Side-chain preferences of a nanobody directed against acyl-homoserine-lactone synthase

The surface of acyl-homoserine-lactone synthase covered by the nanobody was assembled from several separate stretches of the enzyme. It comprised a helix bearing aromatic and aliphatic side chains, the loop that followed it, a strand running into a long loop, and parts of a second helix and of a strand near the C-terminus. All effects described here were computed from predicted structures, and neither the structures nor the outcomes were confirmed by experiment.

Target sequence: MNIIAGFQNNFSEGLYTKFKSYRYRVFVEYLGWELNCPNNEETRIQFDKVDTAYVVAQDRESNIIGCARLLPTTQPYLLGEIFPQLLNGMPIPCSPEIWELSRFSAVDFSKPPSSSSQAVSSPISIAILQEAINFAREQGAKQLITTSPLGVERLLRAAGFRAHRAGPPMMIDGYSMFACLIDV

Starting nanobody sequence: QVQLQESGGGLVQPGGSLRLSCAASGGTSDDYRLSWVRQAPGEGREWVSSIRARSGKTFYADSVKGRFTIARDNVKNTLYLLMDSLKSDDTAVYYCAKLEAYGDMVLALHWGQGTQVTVSS

Predicted complex (target, then binder):
Amino acid sequence: MNIIAGFQNNFSEGLYTKFKSYRYRVFVEYLGWELNCPNNEETRIQFDKVDTAYVVAQDRESNIIGCARLLPTTQPYLLGEIFPQLLNGMPIPCSPEIWELSRFSAVDFSKPPSSSSQAVSSPISIAILQEAINFAREQGAKQLITTSPLGVERLLRAAGFRAHRAGPPMMIDGYSMFACLIDV
Amino acid sequence: QVQLQESGGGLVQPGGSLRLSCAASGGTSDDYRLSWVRQAPGEGREWVSSIRARSGKTFYADSVKGRFTIARDNVKNTLYLLMDSLKSDDTAVYYCAKLEAYGDMVLALHWGQGTQVTVSS
């Protein structure tokens, strides 16, 4: 397994294209997110910019087996633009010390259909989260912020990450969701 | 533990119909997606259709739109794929898949054993 974190221009065009197709498969096909995706590539165009960073995990055959997106909170980001209600009137983070983590997946489509579940404590999930933390630390961040359902905080802590709430949970799309902070 | 078991596959002539079923149980998430995925011999797995567990909203691959219908019986915890106007290109092993997600965090993907669909004259 090989994990790379970097900005868009640090990836070859071929790798970036594979990564966008992987995101489309996870978030549009399996999750059913409605996006403007004319090329079967998932892009949330307002957030896929030159200053957007990505974590990409590959197997030995260069298949994408996981990903995450990292956005500086000094630029527009998902929680700040789309879900500010999760901060419950607290100031929207805008700091070089806080980056947003989103579009996380640790799904390996190459594995046999009947073999095993993939969970937050899985080796792929842990490796992707650790690489996201390492990259954010290199950028000067002290925390990652993410939108999370209630209960994922405990799962992150059980996997050895330091996580806590940035605001109370609210109902979004039928789930109790909250803004979650992960220490870097 | 998530358990998924597909059934209802078989041999059918072009233009025919089949109904696939998936008995689903277990899991630790209240937010999940149920999907049908297929794999033709020598090919990678192809996503066919999904349904959101909470809203019931459905999504289809372009190759099956208008011919296939995904449905769920919440009482029986059963996922269905109604396949009409079958073509030889629909020949594949069909898998039921359950994707556990929390917002835009995808935490788990579970698969069944699959059921064979063969469309042949």

Residues were numbered sequentially along each chain, without an antibody numbering scheme. In the starting model, the binder's CDR3 ran along target residues S102 to S105, while CDR1, CDR2 and part of the framework gathered around target E29 to E34. Each variant was made from, and compared with, the best design available at that point, here called the working design.

The CDR1 mutation D30V was predicted to leave binding essentially unchanged and was not retained. Neither aspartate nor valine made a lasting contact with the target, which probably explained why the charge could be removed so cheaply. A salt bridge between binder K57 and target E34 disappeared without evident cost.

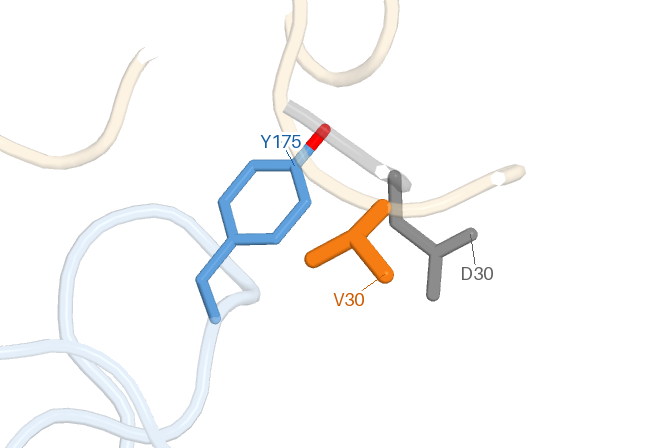
D30V near target Y175, with the old side chain in gray, the new one in orange and the target in blue. In every panel, a dashed line is a polar contact in that particular model; only those that persist from model to model count as bonds in the text.

In CDR3, L109I was predicted to stabilize the complex, and this variant became the working design. Isoleucine lay against target Y30, V107 and F109, just as leucine had, while binder K57 lost its hold on target E34. With the partners unchanged, the gain was not directly explained, although branching closer to the backbone may have fitted this hydrophobic patch better.

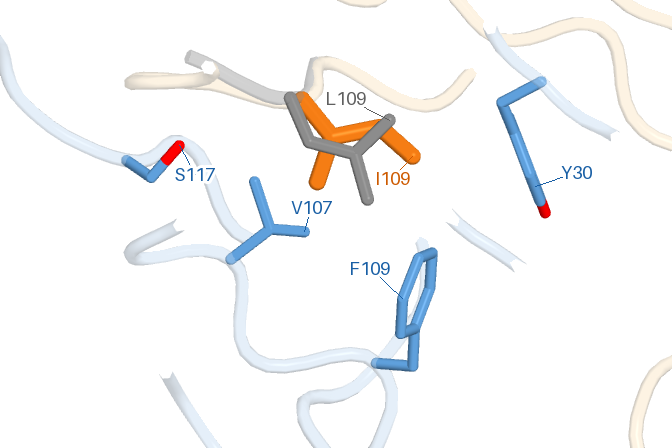
L109I among target Y30, V107, F109 and S117.

Lengthening a CDR3 acid through D104E was predicted to diminish binding, so aspartate stayed. Aspartate had rested against target W33, S102 and R103 and formed hydrogen bonds to the backbone of R103 and F104. Glutamate preserved these interactions, reached target L78 and formed salt bridges with target R69 and R103. Elsewhere, binder K57 regained target E34, and binder R33 lost a hydrogen bond to target Y175. The added contacts thus brought no benefit, and the cause of the decline remained unclear.

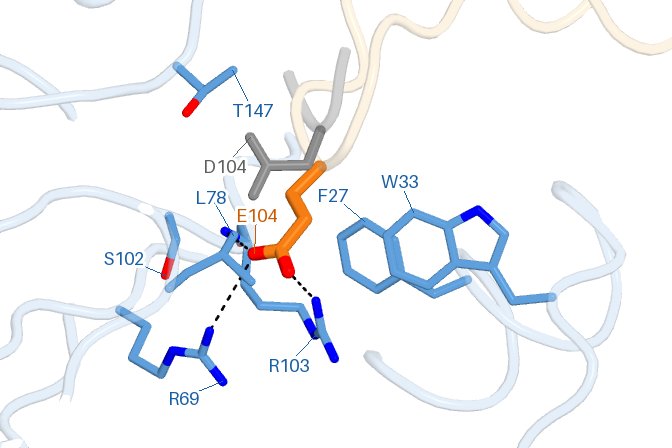
D104E with target W33, R69, L78, S102 and R103.

The CDR3 variant L99Y was expected to be a much weaker binder and was set aside. Leucine had sat against Y30 and L31 on the target helix, whereas the tyrosine variant could not be placed reliably on the enzyme. A rigid ring with a polar tip may have been too large for the space, but no dependable structure was available to check this.

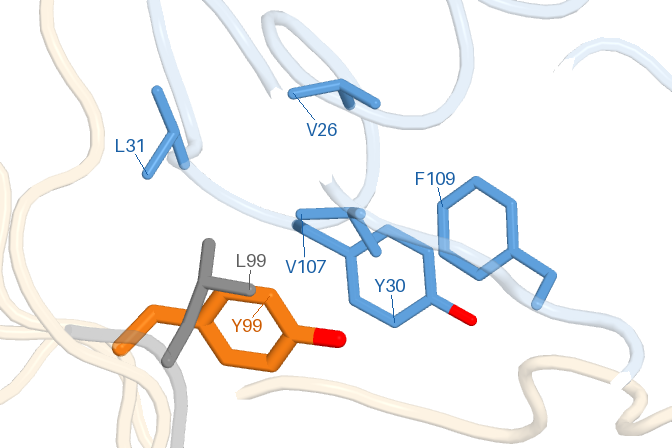
L99Y beside target V26, Y30, L31, V107 and F109.

S35E, in CDR1, was predicted to destabilize the complex severely. The small serine had been in contact with target Y30, and with glutamate the model settled on no trustworthy arrangement. Burying a longer, charged side chain beside an aromatic ring was a plausible cause, and serine was kept.

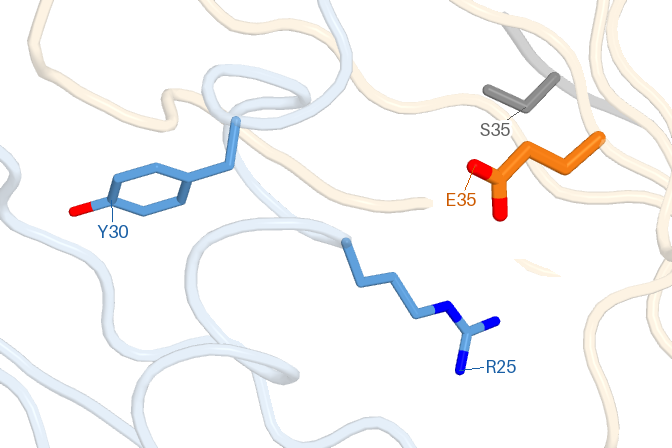
S35E with target R25 and Y30.

With Y102R in CDR3, the nanobody was expected to be a weaker binder, and the mutation was dropped. Tyrosine had covered target P149 and V152. Arginine still met P149 but exchanged V152 for target Y175, which in turn lost its hydrogen bond from binder R33. The nonpolar proline and valine surface appeared to suit a flat ring better than a flexible cation.

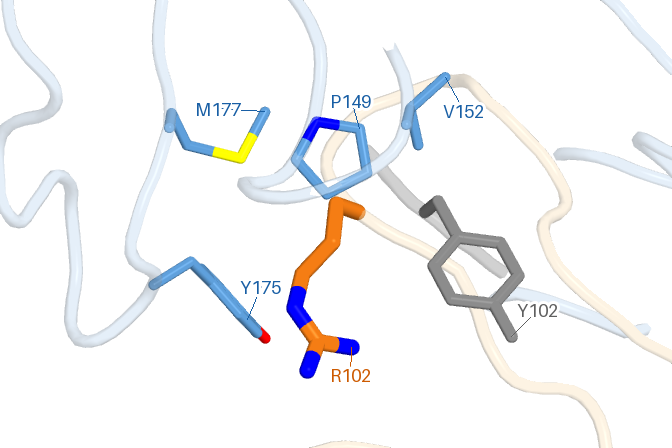
Y102R near target P149, V152, Y175 and M177.

The CDR3 mutation I109T was predicted to diminish binding sharply and was not adopted. Isoleucine had engaged target Y30, V107 and F109, but no reliable binding mode emerged for threonine. Both residues branch at the β-carbon, so branching alone was evidently insufficient. Taken with the earlier leucine, this suggested that the patch required a large, wholly nonpolar side chain.

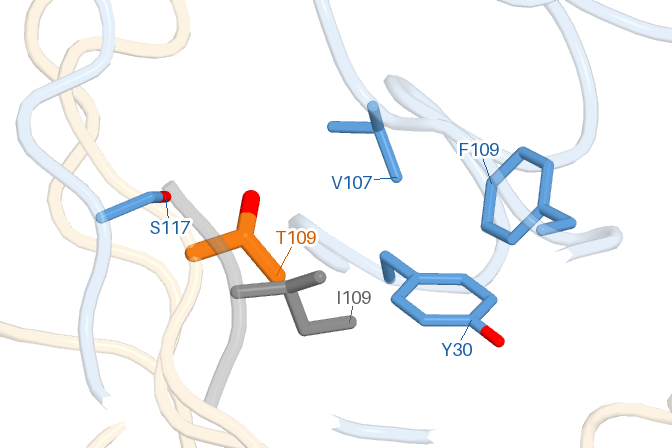
I109T with target Y30, V107, F109 and S117.

A101V, also in CDR3, was predicted to boost binding and joined L109I in the working design. Alanine and valine both touched target L31, and the additional methyl groups may have covered that leucine more completely. The gain came despite the loss of a backbone hydrogen bond between binder D104 and target F104, and of the contact between binder V106 and target F27.

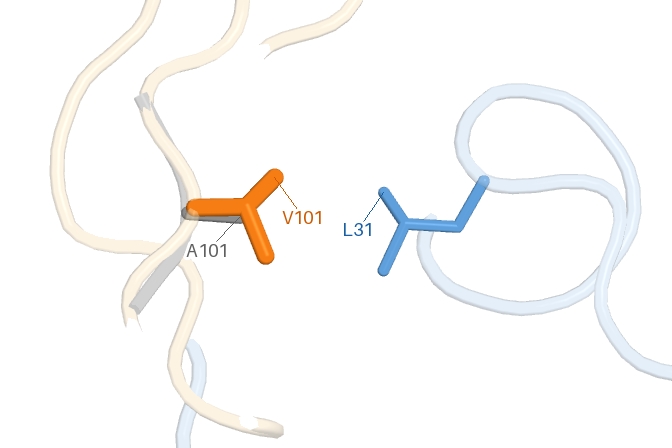
A101V next to target L31.

Exchanging one isomer for another in CDR3, L107I, was predicted to destabilize the complex greatly, and leucine remained. Leucine had contacted target F104, A119 and V120. Isoleucine held on to V120 and made a backbone hydrogen bond with A119, but no longer reached F104. Binder S50, V106 and I109 also lost interactions with target Y30, A106 and F109, respectively, suggesting that the altered shape unsettled the fit beyond its own position.

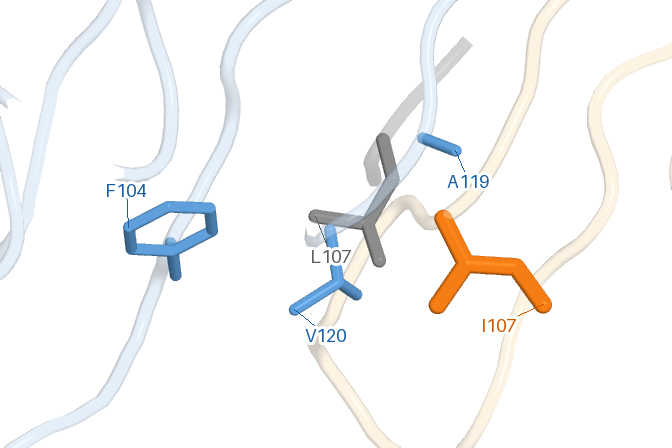
L107I with target F104, A119 and V120.

The CDR3 variant M105F was expected to be a stronger binder, making L109I+A101V+M105F the working design. Methionine had lain against target F104 and T146, while phenylalanine kept F104 and traded T146 for target L101 and V152. The ring probably filled this hydrophobic site more fully. Nearby, binder D104 recovered its backbone hydrogen bond to target F104. Binder Y102 and F59 also reached target G151 and L31, respectively, although binder H110 parted from target S117.

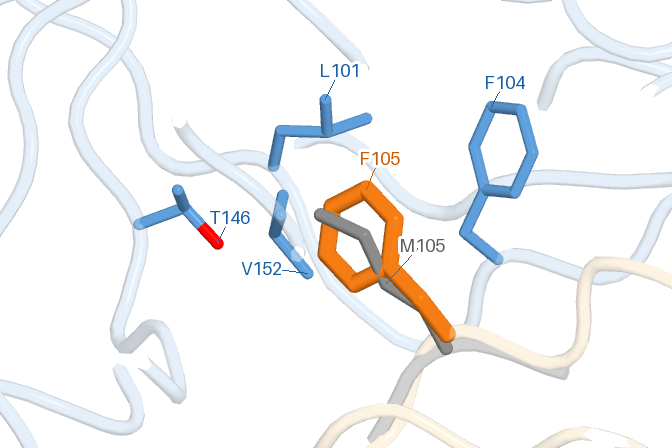
M105F among target L101, F104, T146 and V152.

A charge reversal in CDR3, D104K, was predicted to diminish binding by a wide margin and was rejected. Aspartate had formed a salt bridge with target R103, bonded to the backbone of R103 and F104, and touched W33 and S102. Lysine gave up all of these in favor of a salt bridge with target E41 and a contact with target F83. Repulsion from R103 may have turned it away, and the new ion pair did not compensate.

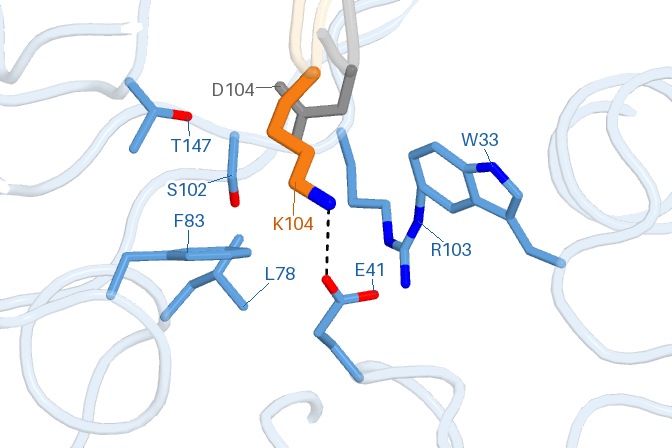
D104K with target W33, E41, F83, S102 and R103.

In CDR2, S50V was predicted to destabilize the complex markedly, so the working design kept serine. That residue had formed a hydrogen bond to the backbone of target Y30, whereas valine only grazed target E29, Y30 and G32. Binder F59 also lost target L31, and small gains at binder W47 and I109 did not offset the change. Lacking a hydroxyl, valine probably left a polar backbone group without a partner.

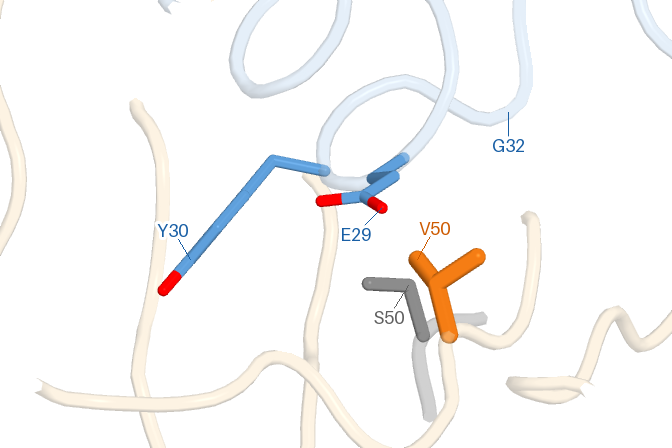
S50V beside target E29, Y30 and G32.

Removing a methyl group from CDR3 with A108G gave a variant expected to be a weaker binder, which was not carried forward. Alanine had only brushed target V107 and A119, and glycine was similarly marginal beside target A106 and V107. Since other binder residues actually gained contacts, the contacts did not explain the result. Greater loop flexibility with glycine was one possible cause.

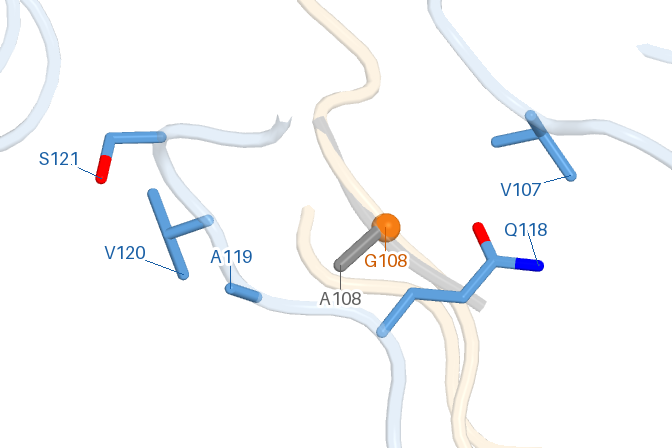
A108G near target V107, Q118, A119, V120 and S121.

At the same position, A108F was predicted to diminish binding substantially, and alanine again stayed. Despite its size, phenylalanine made only glancing contact with target V107, and binder F59 lost its contact with target L31. Together with glycine, this pointed to a position where a small side chain supported the loop's conformation and a ring found no useful place.

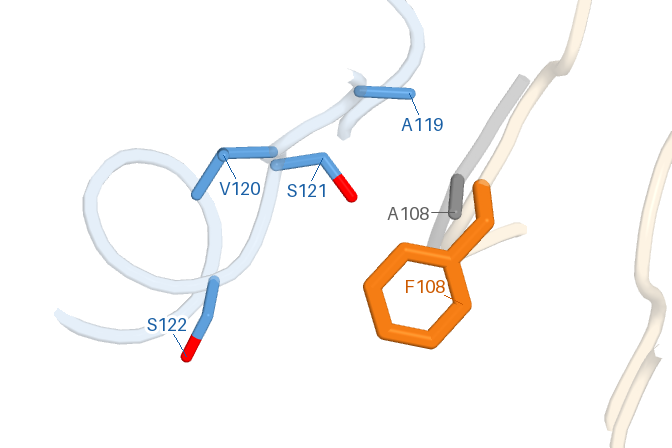
A108F near target A119, V120, S121 and S122.

The nanobody carrying L107Y in CDR3 was expected to be a far weaker binder and was discarded. In the working design, leucine now lay against target F104 and L155, but tyrosine touched only target V152. Binder Y102 and F59 lost target G151 and L31, although binder R33 and W47 gained hydrogen bonds. Isoleucine and tyrosine had both forfeited target F104, implying that leucine's particular shape mattered for reaching that ring.

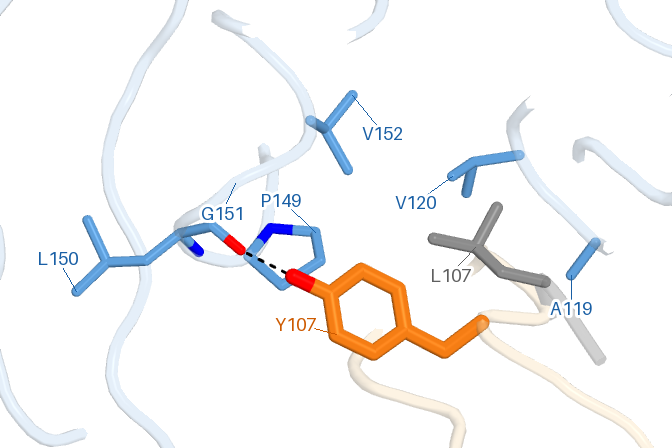
L107Y, with the old binder laid onto the new pose, near target A119, V120, P149 and V152.

The CDR2 mutation R54P was predicted to destabilize the complex strongly, and arginine was retained. Arginine had leaned on target Y175, and proline contacted both Y175 and G174, so local packing offered no explanation. Alongside several gains elsewhere, binder R45 lost a hydrogen bond to target R25. Proline restricts the backbone and lacks an amide hydrogen, and it may have strained the CDR2 loop.

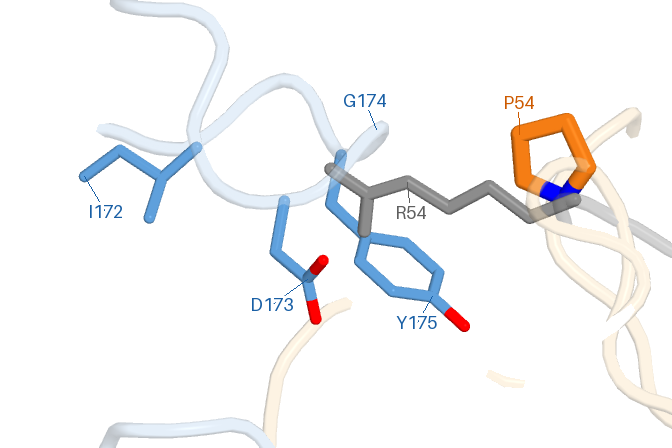
R54P with target I172, D173, G174 and Y175.

For F59Q, also in CDR2, predicted binding was about the same, and the working design did not change. Phenylalanine had covered target L31 and G32. Glutamine kept G32 and formed hydrogen bonds to the backbone of target E29 and Y30, while binder S50 lost its own bond to Y30. Polar interactions seemed to have replaced nonpolar ones in a roughly even exchange.

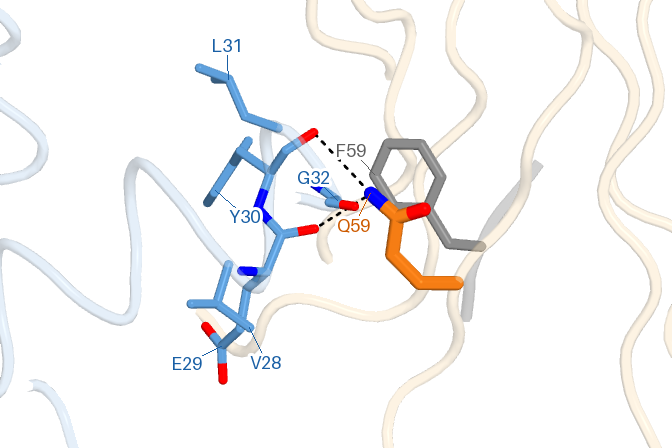
F59Q beside target E29, Y30, L31 and G32.

When D104E was introduced into the design that now carried V101 and F105, it was predicted to have little effect on binding, and aspartate was kept. Glutamate maintained the hydrogen bonds to the backbone of target R103 and F104 and touched target L78 and S102, but lost the packing against W33 and R103 and the R103 salt bridge. The contrast with its earlier unfavorable prediction suggested that tolerance of the longer acid depended on the surrounding loop.

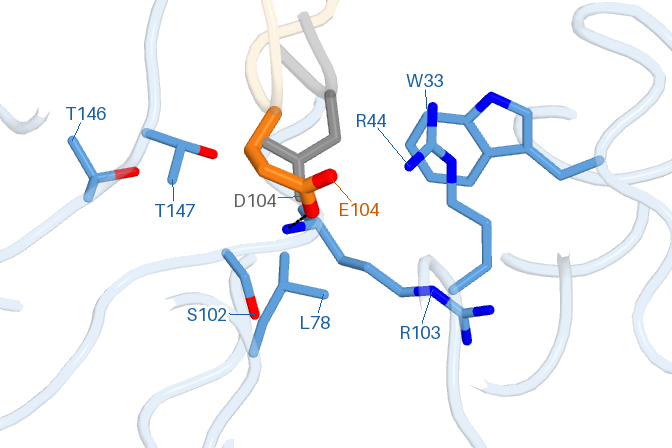
D104E with target W33, L78, S102, R103 and T146.

The best design overall was L109I+A101V+M105F, which had a confidently modelled interface and was expected to be a much stronger binder than the starting nanobody.

Final nanobody sequence: QVQLQESGGGLVQPGGSLRLSCAASGGTSDDYRLSWVRQAPGEGREWVSSIRARSGKTFYADSVKGRFTIARDNVKNTLYLLMDSLKSDDTAVYYCAKLEVYGDFVLAIHWGQGTQVTVSS

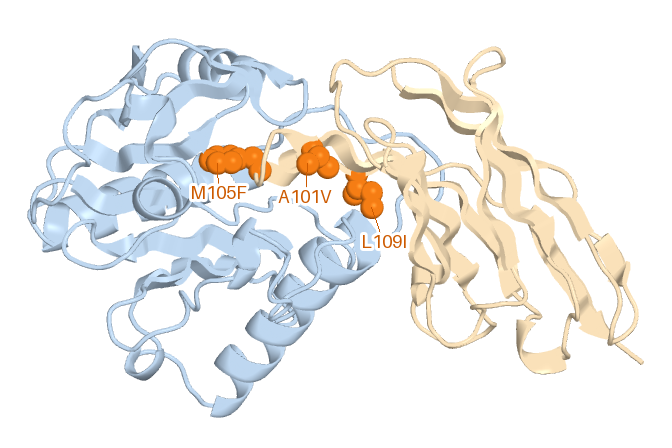
The whole final complex, with the target in pale blue, the binder in pale orange and the side chains that differ from the start as orange spheres.

The predictions favored a binder whose CDR3 carried the interface with closely fitted hydrophobic side chains. These were valine at 101 against target L31, phenylalanine at 105 among target L101, F104 and V152, leucine at 107 against target F104 and L155, and isoleucine at 109 against target V107 and F109. They also favored leucine at binder position 99, tyrosine at 102, alanine at 108 and an acid, preferably aspartate, at 104 facing target R103. Binder V106 paired with the target backbone but was never varied. Outside CDR3, serine was preferred at 35 and 50 beside target Y30, whereas position 59 accepted phenylalanine or glutamine and position 30 aspartate or valine.

The changes to avoid in the binder, according to the same predictions, were aromatic bulk at 99, 107 or 108, positive charge at 102 or 104, glutamate at 35, valine at 50, threonine at 109, proline at 54 and glycine at 108. Shape appeared to count alongside hydrophobicity, since replacing leucine with isoleucine was predicted to boost binding at 109 and to diminish it greatly at 107.